# A minibinder for a Caryophyllales lipid transfer-type protein

A phenylalanine flanked by leucines and an arginine marks this site on the target, a bifunctional inhibitor/plant lipid transfer protein/seed storage helical domain-containing protein from Caryophyllales. All structures and outcomes here come from prediction, not measurement.

Target, possibly one domain of the protein: MVVVIGLAQQAHGKPTKVCGVPVSSLSLCLPSVKQPNPPSPSPQCCDVLKPIAQDTEKCLCSYATSPLLGRFGIDKGLFLALPKKCGLPDCPPN

Starting binder, 70 residues: SEEEEAKRIAKELERIFDELEKEVDEEYSEEIEEFKEELKRIIRESPNNRLPFDKLFLQFLFWYIQEVEQ

Predicted starting complex, target first:
């Protein structure tokens, strides 16, 4: 559903897409990027990541530099390693 | 178990919401209160399913980065 808040733009309330990807889809990958004891990414998580275009991947990967990941318990190393665990290209180094 | 994971992330969300609400300007604290109310609803309605908690977690993270951190 497109109403998903347009475009990560600042609709009041909660964003439903990030970099054009539904948050509900990205949430399938959340367990695999948090310590402790992260499971390997599920097939469903990897299925969300596989069709992502390169510029969408670059957009998502850019969040790895946010200092907030640690406050939210997201491990930067796991975040950056996730695409490779799904058989996808690594995040660009910059 | 999924039930234990749901409980863990719900507690983590409570902590993050309370902590960051104290750090932001008043205009943003009103929006954080809305996130807190949604968390209470999820706890009442689907306490054993982690998916709604994971979704709310990401919604808050990206809202915070996009609106508050900027």
């Amino acid at each position: 559903m497109v109403v998903v808040i347009g475009l990560a733009q600042q609709a009041h309330g909660k964003p439903t897409k990030v970099c054009g990807v539904p948050v509900s889809s990205l949430s399938l990958c959340l367990p695999s990027v948090k310590q402790p004891n992260p499971p390997s990414p599920s097939p469903q998580c990897c299925d969300v990541l596989k069709p992502i275009a390169q510029d969408t991947e670059k957009c998502l990967c850019s969040y790895a530099t946010s200092p907030l990941l640690g406050r939210f318990g997201i491990d930067k190393g796991l975040f950056l390693a996730l695409p490779k665990k799904c058989g996808l290209p690594d995040c660009p180094p910059n | 178990s999924e039930e234990e994971e749901a409980k863990r992330i719900a507690k983590e969300l409570e902590r993050i919401f309370d902590e960051l609400e104290k750090e932001v300007d008043e205009e943003y604290s009103e929006e954080i209160e809305e996130f807190k109310e949604e968390l209470k609803r999820i706890i009442r309605e689907s306490p054993n399913n982690r998916l709604p908690f994971d979704k709310l977690f990401l919604q808050f993270l990206f809202w915070y980065i996009q609106e508050v951190e900027q």

The phenylalanine is target F72, which the binder's first and third helices both reach. The third also runs across the target's V23, L26, L30 and Y63, while the second meets target K14. Each trial modifies the working design, the best so far. Residues belong to the binder unless marked as the target's.

## Trial 1: I9W and F35L

With I9W and F35L in place, predicted binding is about equal to that of the starting design, which stays the working design. W9, in the first helix, reaches target K34, which I9 does not, and L35 keeps the contact with target K14. Salt bridges from E12 to target K34 and E19 to target R71 disappear, perhaps cancelling any gain.

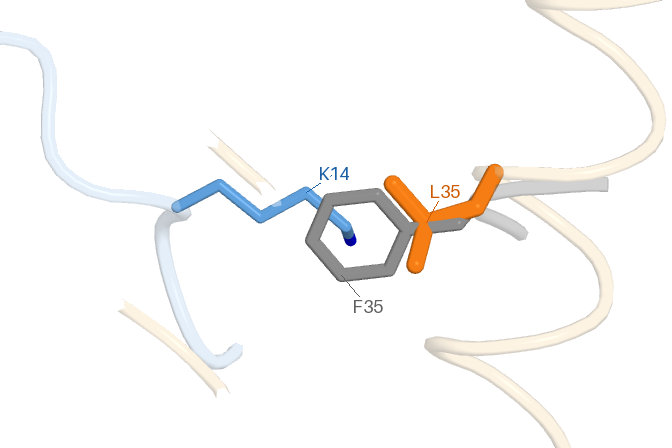
F35L beside target K14, with the old side chain gray, the new one orange and the target blue. Throughout, dashed lines are the polar contacts of just the one model drawn; some don't hold up in repeat predictions, and the text doesn't count them.

## Trial 2: F57M and I65M

The F57M and I65M variant has a higher predicted affinity and becomes the working design. In the third helix, M57 keeps target L30 and F72 but lets go of target I74, while M65 adds target S66 to its contact with target Y63. L13 now reaches target F72, and L20 and L61 reach target L68. Flexible methionines may let the surfaces settle together, though neither replacement is tested alone.

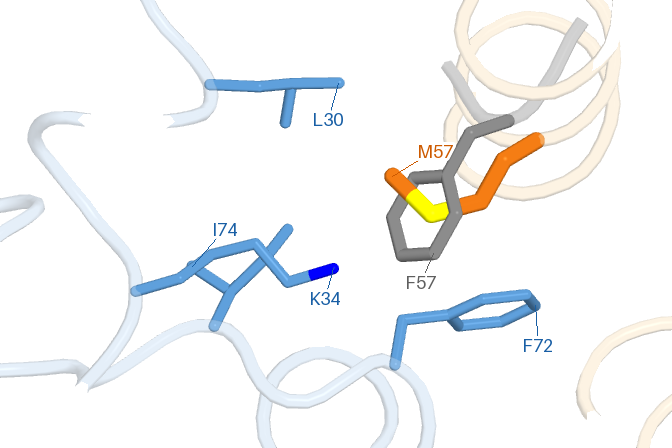
F57M with target L30, K34, F72 and I74.

## Trial 3: L58I and F62W

For L58I with F62W, the prediction is little change in binding, so neither is kept. I58 lies against target V23, L26, S27 and L30, just as leucine does. W62 adds target L26 to its contacts with target V18 and Y63. This greasy patch seems to accept similar hydrophobic side chains without rewarding extra bulk.

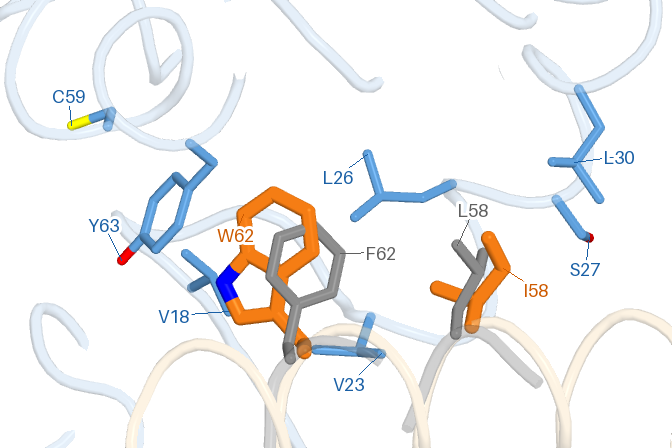
L58I and F62W among target V18, V23, L26, L30 and Y63.

## Trial 4: L58P and M65I

L58P with M65I likely disfavors complex formation strongly, and no reliable bound arrangement emerges. Proline lacks the backbone NH a helix needs and offers less surface to target V23, L26 and L30, making it the likelier cause. The pair is dropped.

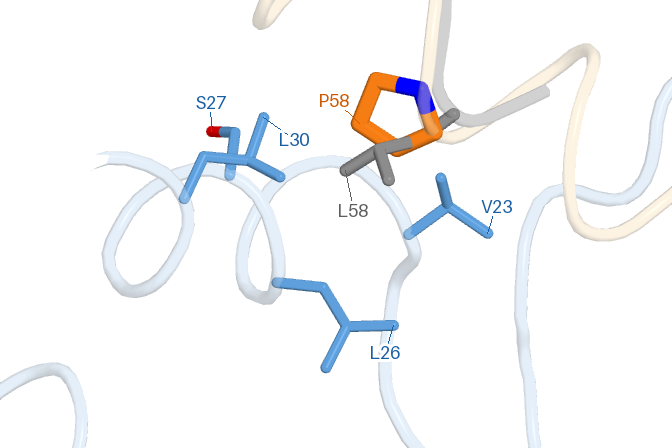
L58P with target V23, L26, S27 and L30.

## Trial 5: L51M and E67D

With L51M and E67D, the target is predicted to be engaged about as well as by the working design, which stands. M51 grazes target S27 and L28, where leucine grazes only the serine. D67 loses a faint contact with target H12. Both positions are peripheral, which may explain the indifference.

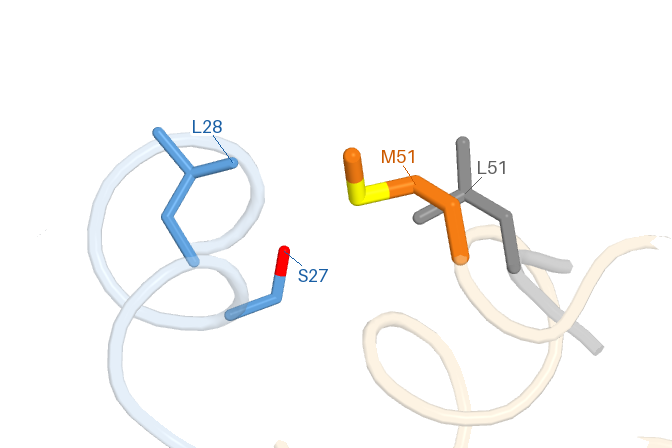
L51M near target S27 and L28.

## Trial 6: M65I and E69Q

The M65I and E69Q variant has a lower predicted affinity and is set aside. Near the end of the third helix, I65 keeps target Y63 but trades target S66 for target L68. E69 hydrogen-bonds to that serine, whereas neutral Q69 only brushes it. Losing both holds on the serine may account for the drop.

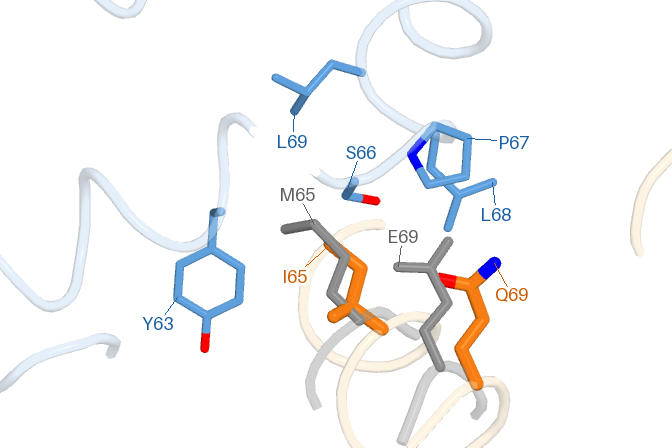
M65I and E69Q with target Y63, S66 and L68.

## Trial 7: E23Q and F60L

For E23Q with F60L, the prediction is much weaker binding, and the working design stays. Removing the charge at 23, in the first helix, ends a salt bridge to target R71. L60 still meets target F72, but without an aromatic ring, and L13 loses that phenylalanine. Either replacement could be responsible.

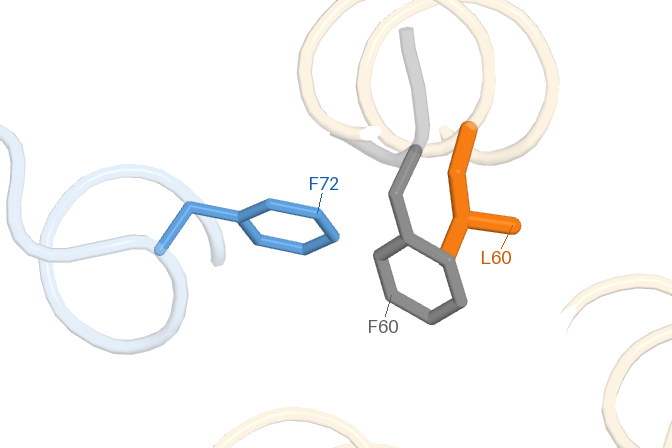
F60L against target F72.

## Trial 8: F17M and Q59E

F17M with Q59E likely leaves complex formation about unchanged and is not adopted. Neither side chain at 17 holds a lasting target contact here. Position 59 shifts from target K14 to target S24, so the new acid gains no salt bridge with the lysine. Neighboring contacts rearrange without evident benefit.

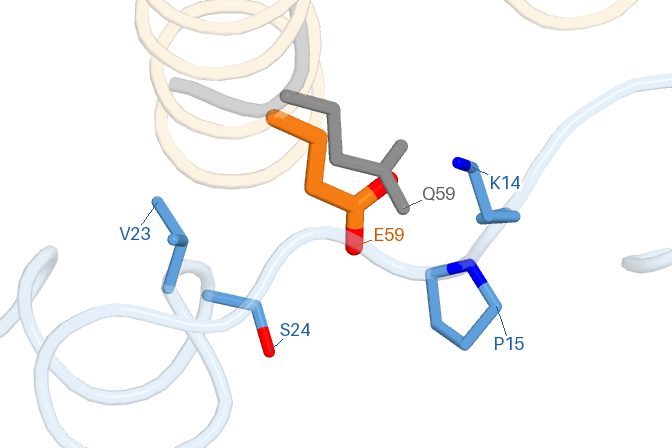
Q59E with target K14, P15, V23 and S24.

## Trial 9: M65I and Q66H

With M65I and Q66H, modelled binding roughly matches the working design, which is retained. I65 touches target Y63 and S66 as methionine does, and H66 preserves glutamine's hydrogen bond to the tyrosine. Isoleucine is tolerated here, which points toward L58P and E69Q as the causes of the earlier losses.

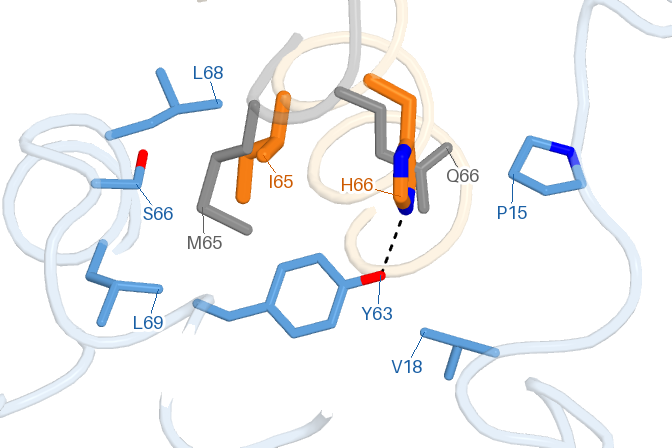
M65I and Q66H with target Y63, S66 and L68.

## Trial 10: E23K and D54Y

The E23K and D54Y variant's predicted affinity is lower, so it is discarded. K23 puts a positive charge beside target R71 in place of a salt bridge, a plausible penalty. Y54, early in the third helix, rests on target L30 as aspartate does. The loss is milder than in trial 7 despite the charge reversal, hinting that F60L contributes there.

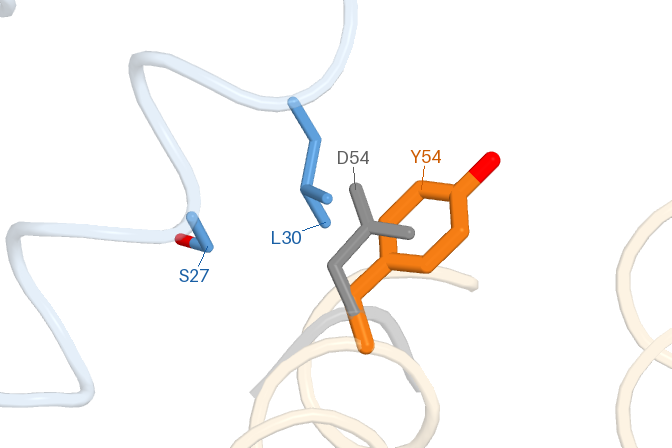
D54Y near target S27 and L30.

## Trial 11: L20W and L58K

For L20W with L58K, the prediction is a large loss of binding, with no dependable complex, and neither is kept. Tryptophan may crowd the space where L20 meets target L68. Lysine brings a charge to the largely nonpolar patch around target V23, L26 and L30. Either could disrupt docking.

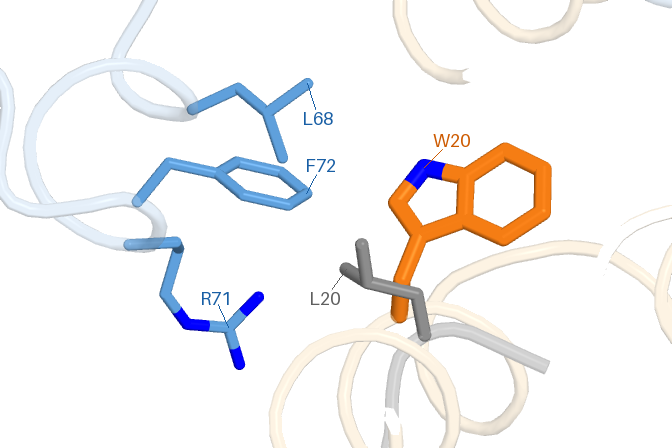
L20W, with the variant laid onto the earlier design's pose, near target L68, R71 and F72.

## Trial 12: L20I and M57Y

L20I with M57Y likely disfavors complex formation and is dropped. Y57 keeps target L30 and F72 and adds hydrogen bonds to target K34 and the backbone of target F72. However, I20 leaves target L68, and L61 loses target L68 and L69. The polar gains apparently fail to repay the lost hydrophobic packing.

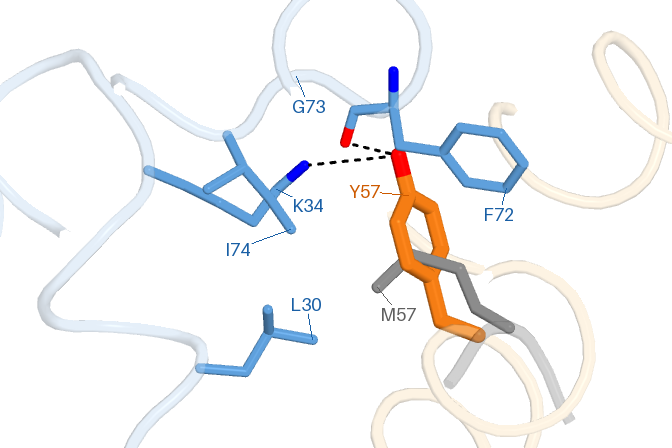
M57Y with target L30, K34, F72 and I74.

## Trial 13: E67D and E69R

With E67D and E69R, the target is predicted to be engaged less well, and the working design stands. Neither new side chain maintains a target contact, so the hydrogen bond from 69 to target S66 is gone. E67D is tolerated in trial 5, making E69R the likelier cause.

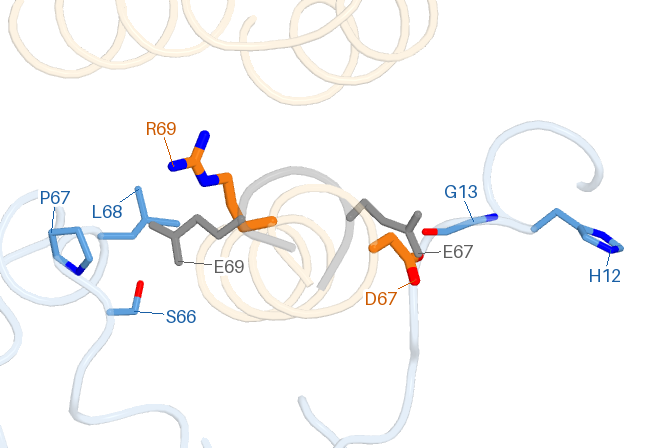
E67D and E69R near target H12, S66 and L68.

## Trial 14: M57D and M65I

The M57D and M65I variant has a far lower predicted affinity, yields no trustworthy complex and is set aside. Aspartate puts a short, charged group where methionine lies against target L30 and F72. Since M65I is tolerated in trial 9, the cost of burying that charge is the probable explanation.

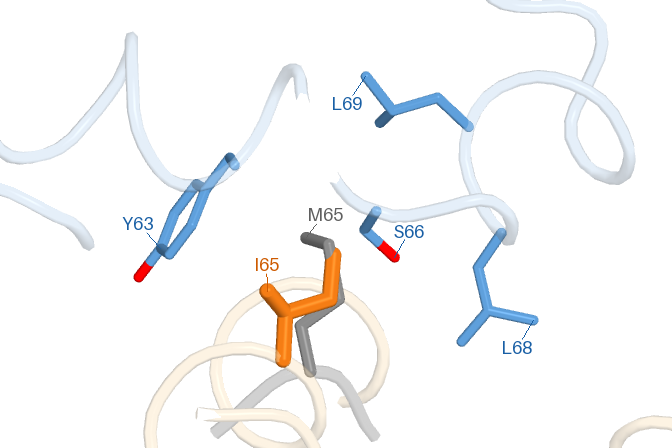
M65I near target Y63, S66, L68 and L69.

## Trial 15: K55T and L61M

For K55T with L61M, the prediction is much stronger binding, and the variant becomes the working design. T55 keeps lysine's contact with target S24. M61, midway along the third helix, retains target L68, L69 and F72 and extends to target I74, while M65 gains target L68. The longer, unbranched side chain may fill this hydrophobic hollow better, but its share cannot be separated from that of K55T.

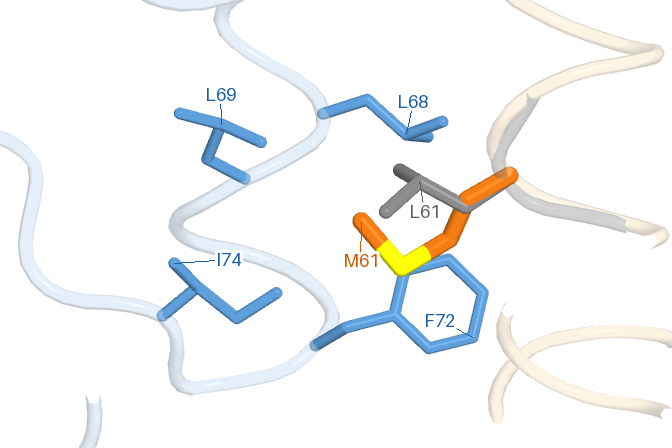
L61M among target L68, L69, F72 and I74.

## Trial 16: D54Y and Q70P

D54Y with Q70P likely disfavors complex formation, so neither is carried forward. Y54 spreads from target L30 to target P31 and K34, but L13 and F17 lose target F72, and L20 loses target L68. The bulky ring may shift the first helix off the site. The terminal position 70 has no regular target contact before or after.

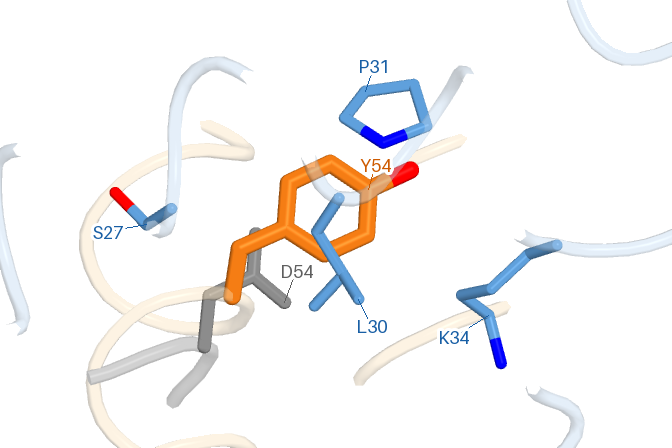
D54Y with target S27, L30, P31 and K34.

## Trial 17: Q66H and Q70P

With Q66H and Q70P, predicted binding is weaker, and the working design stays. Unlike in trial 9, H66 does not keep the hydrogen bond to target Y63, so histidine's fit seems to depend on its surroundings. P70 again stays clear of the target, though an indirect effect remains possible.

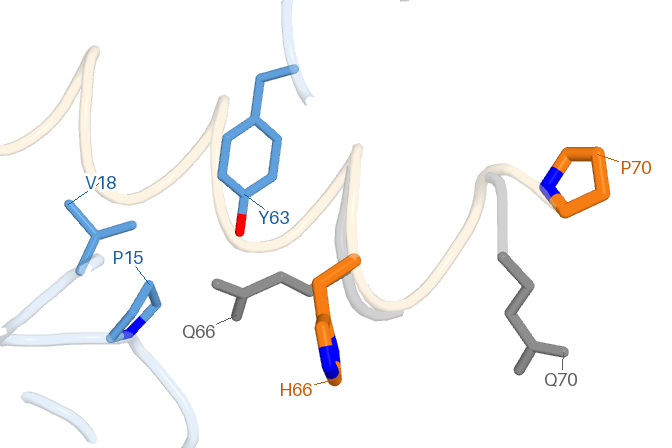
Q66H and Q70P, shown with target P15, V18 and Y63.

## Trial 18: E19K and Q66H

The E19K and Q66H variant's predicted affinity is lower, and it is not adopted. K19, in the first helix, turns a salt bridge with target R71 into a meeting of positive charges, and H66 again misses target Y63. Both may contribute.

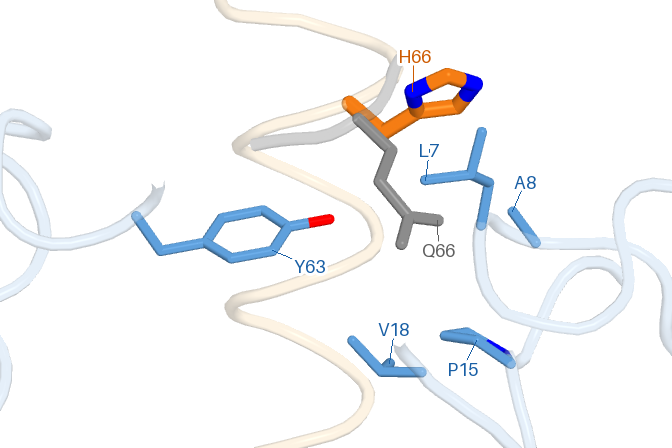
Q66H near target P15, V18 and Y63.

## The resulting design

The best design overall comes from trial 15 and carries K55T, F57M, L61M and I65M. Its modelled interface is confident, and its predicted binding is far better than the starting design's.

Final binder: SEEEEAKRIAKELERIFDELEKEVDEEYSEEIEEFKEELKRIIRESPNNRLPFDTLMLQFMFWYMQEVEQ

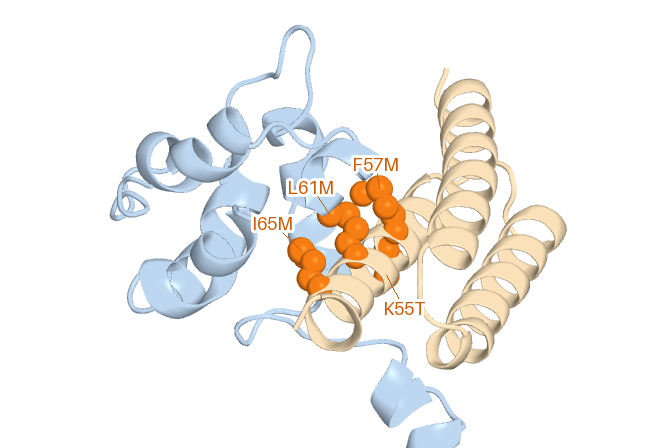
The whole final complex, with the target pale blue, the binder pale orange and the side chains that differ from the start as orange spheres.

## What the target wants

The predictions favor a hydrophobic surface around target F72 and L68, built from L13, I16, F17, L20, M57, F60 and M61. Methionine suits 57 and 61, and methionine or isoleucine suits 65. Position 58 needs a side chain like leucine or isoleucine for target V23, L26 and L30, while 62 accepts phenylalanine or tryptophan beside target Y63.

Around that core, they favor glutamates at 19 and 23 for target R71, glutamine at 66 for target Y63, and glutamate at 69 for target S66.

With the caveat that every replacement is tested in a pair, the predictions argue against charge at 57 or 58, proline at 58, lysine facing target R71, and giving up L20 or F60. Tyrosine at 54 or 57 can add contacts, but appears only in variants with weaker predicted binding and less packing on target L68.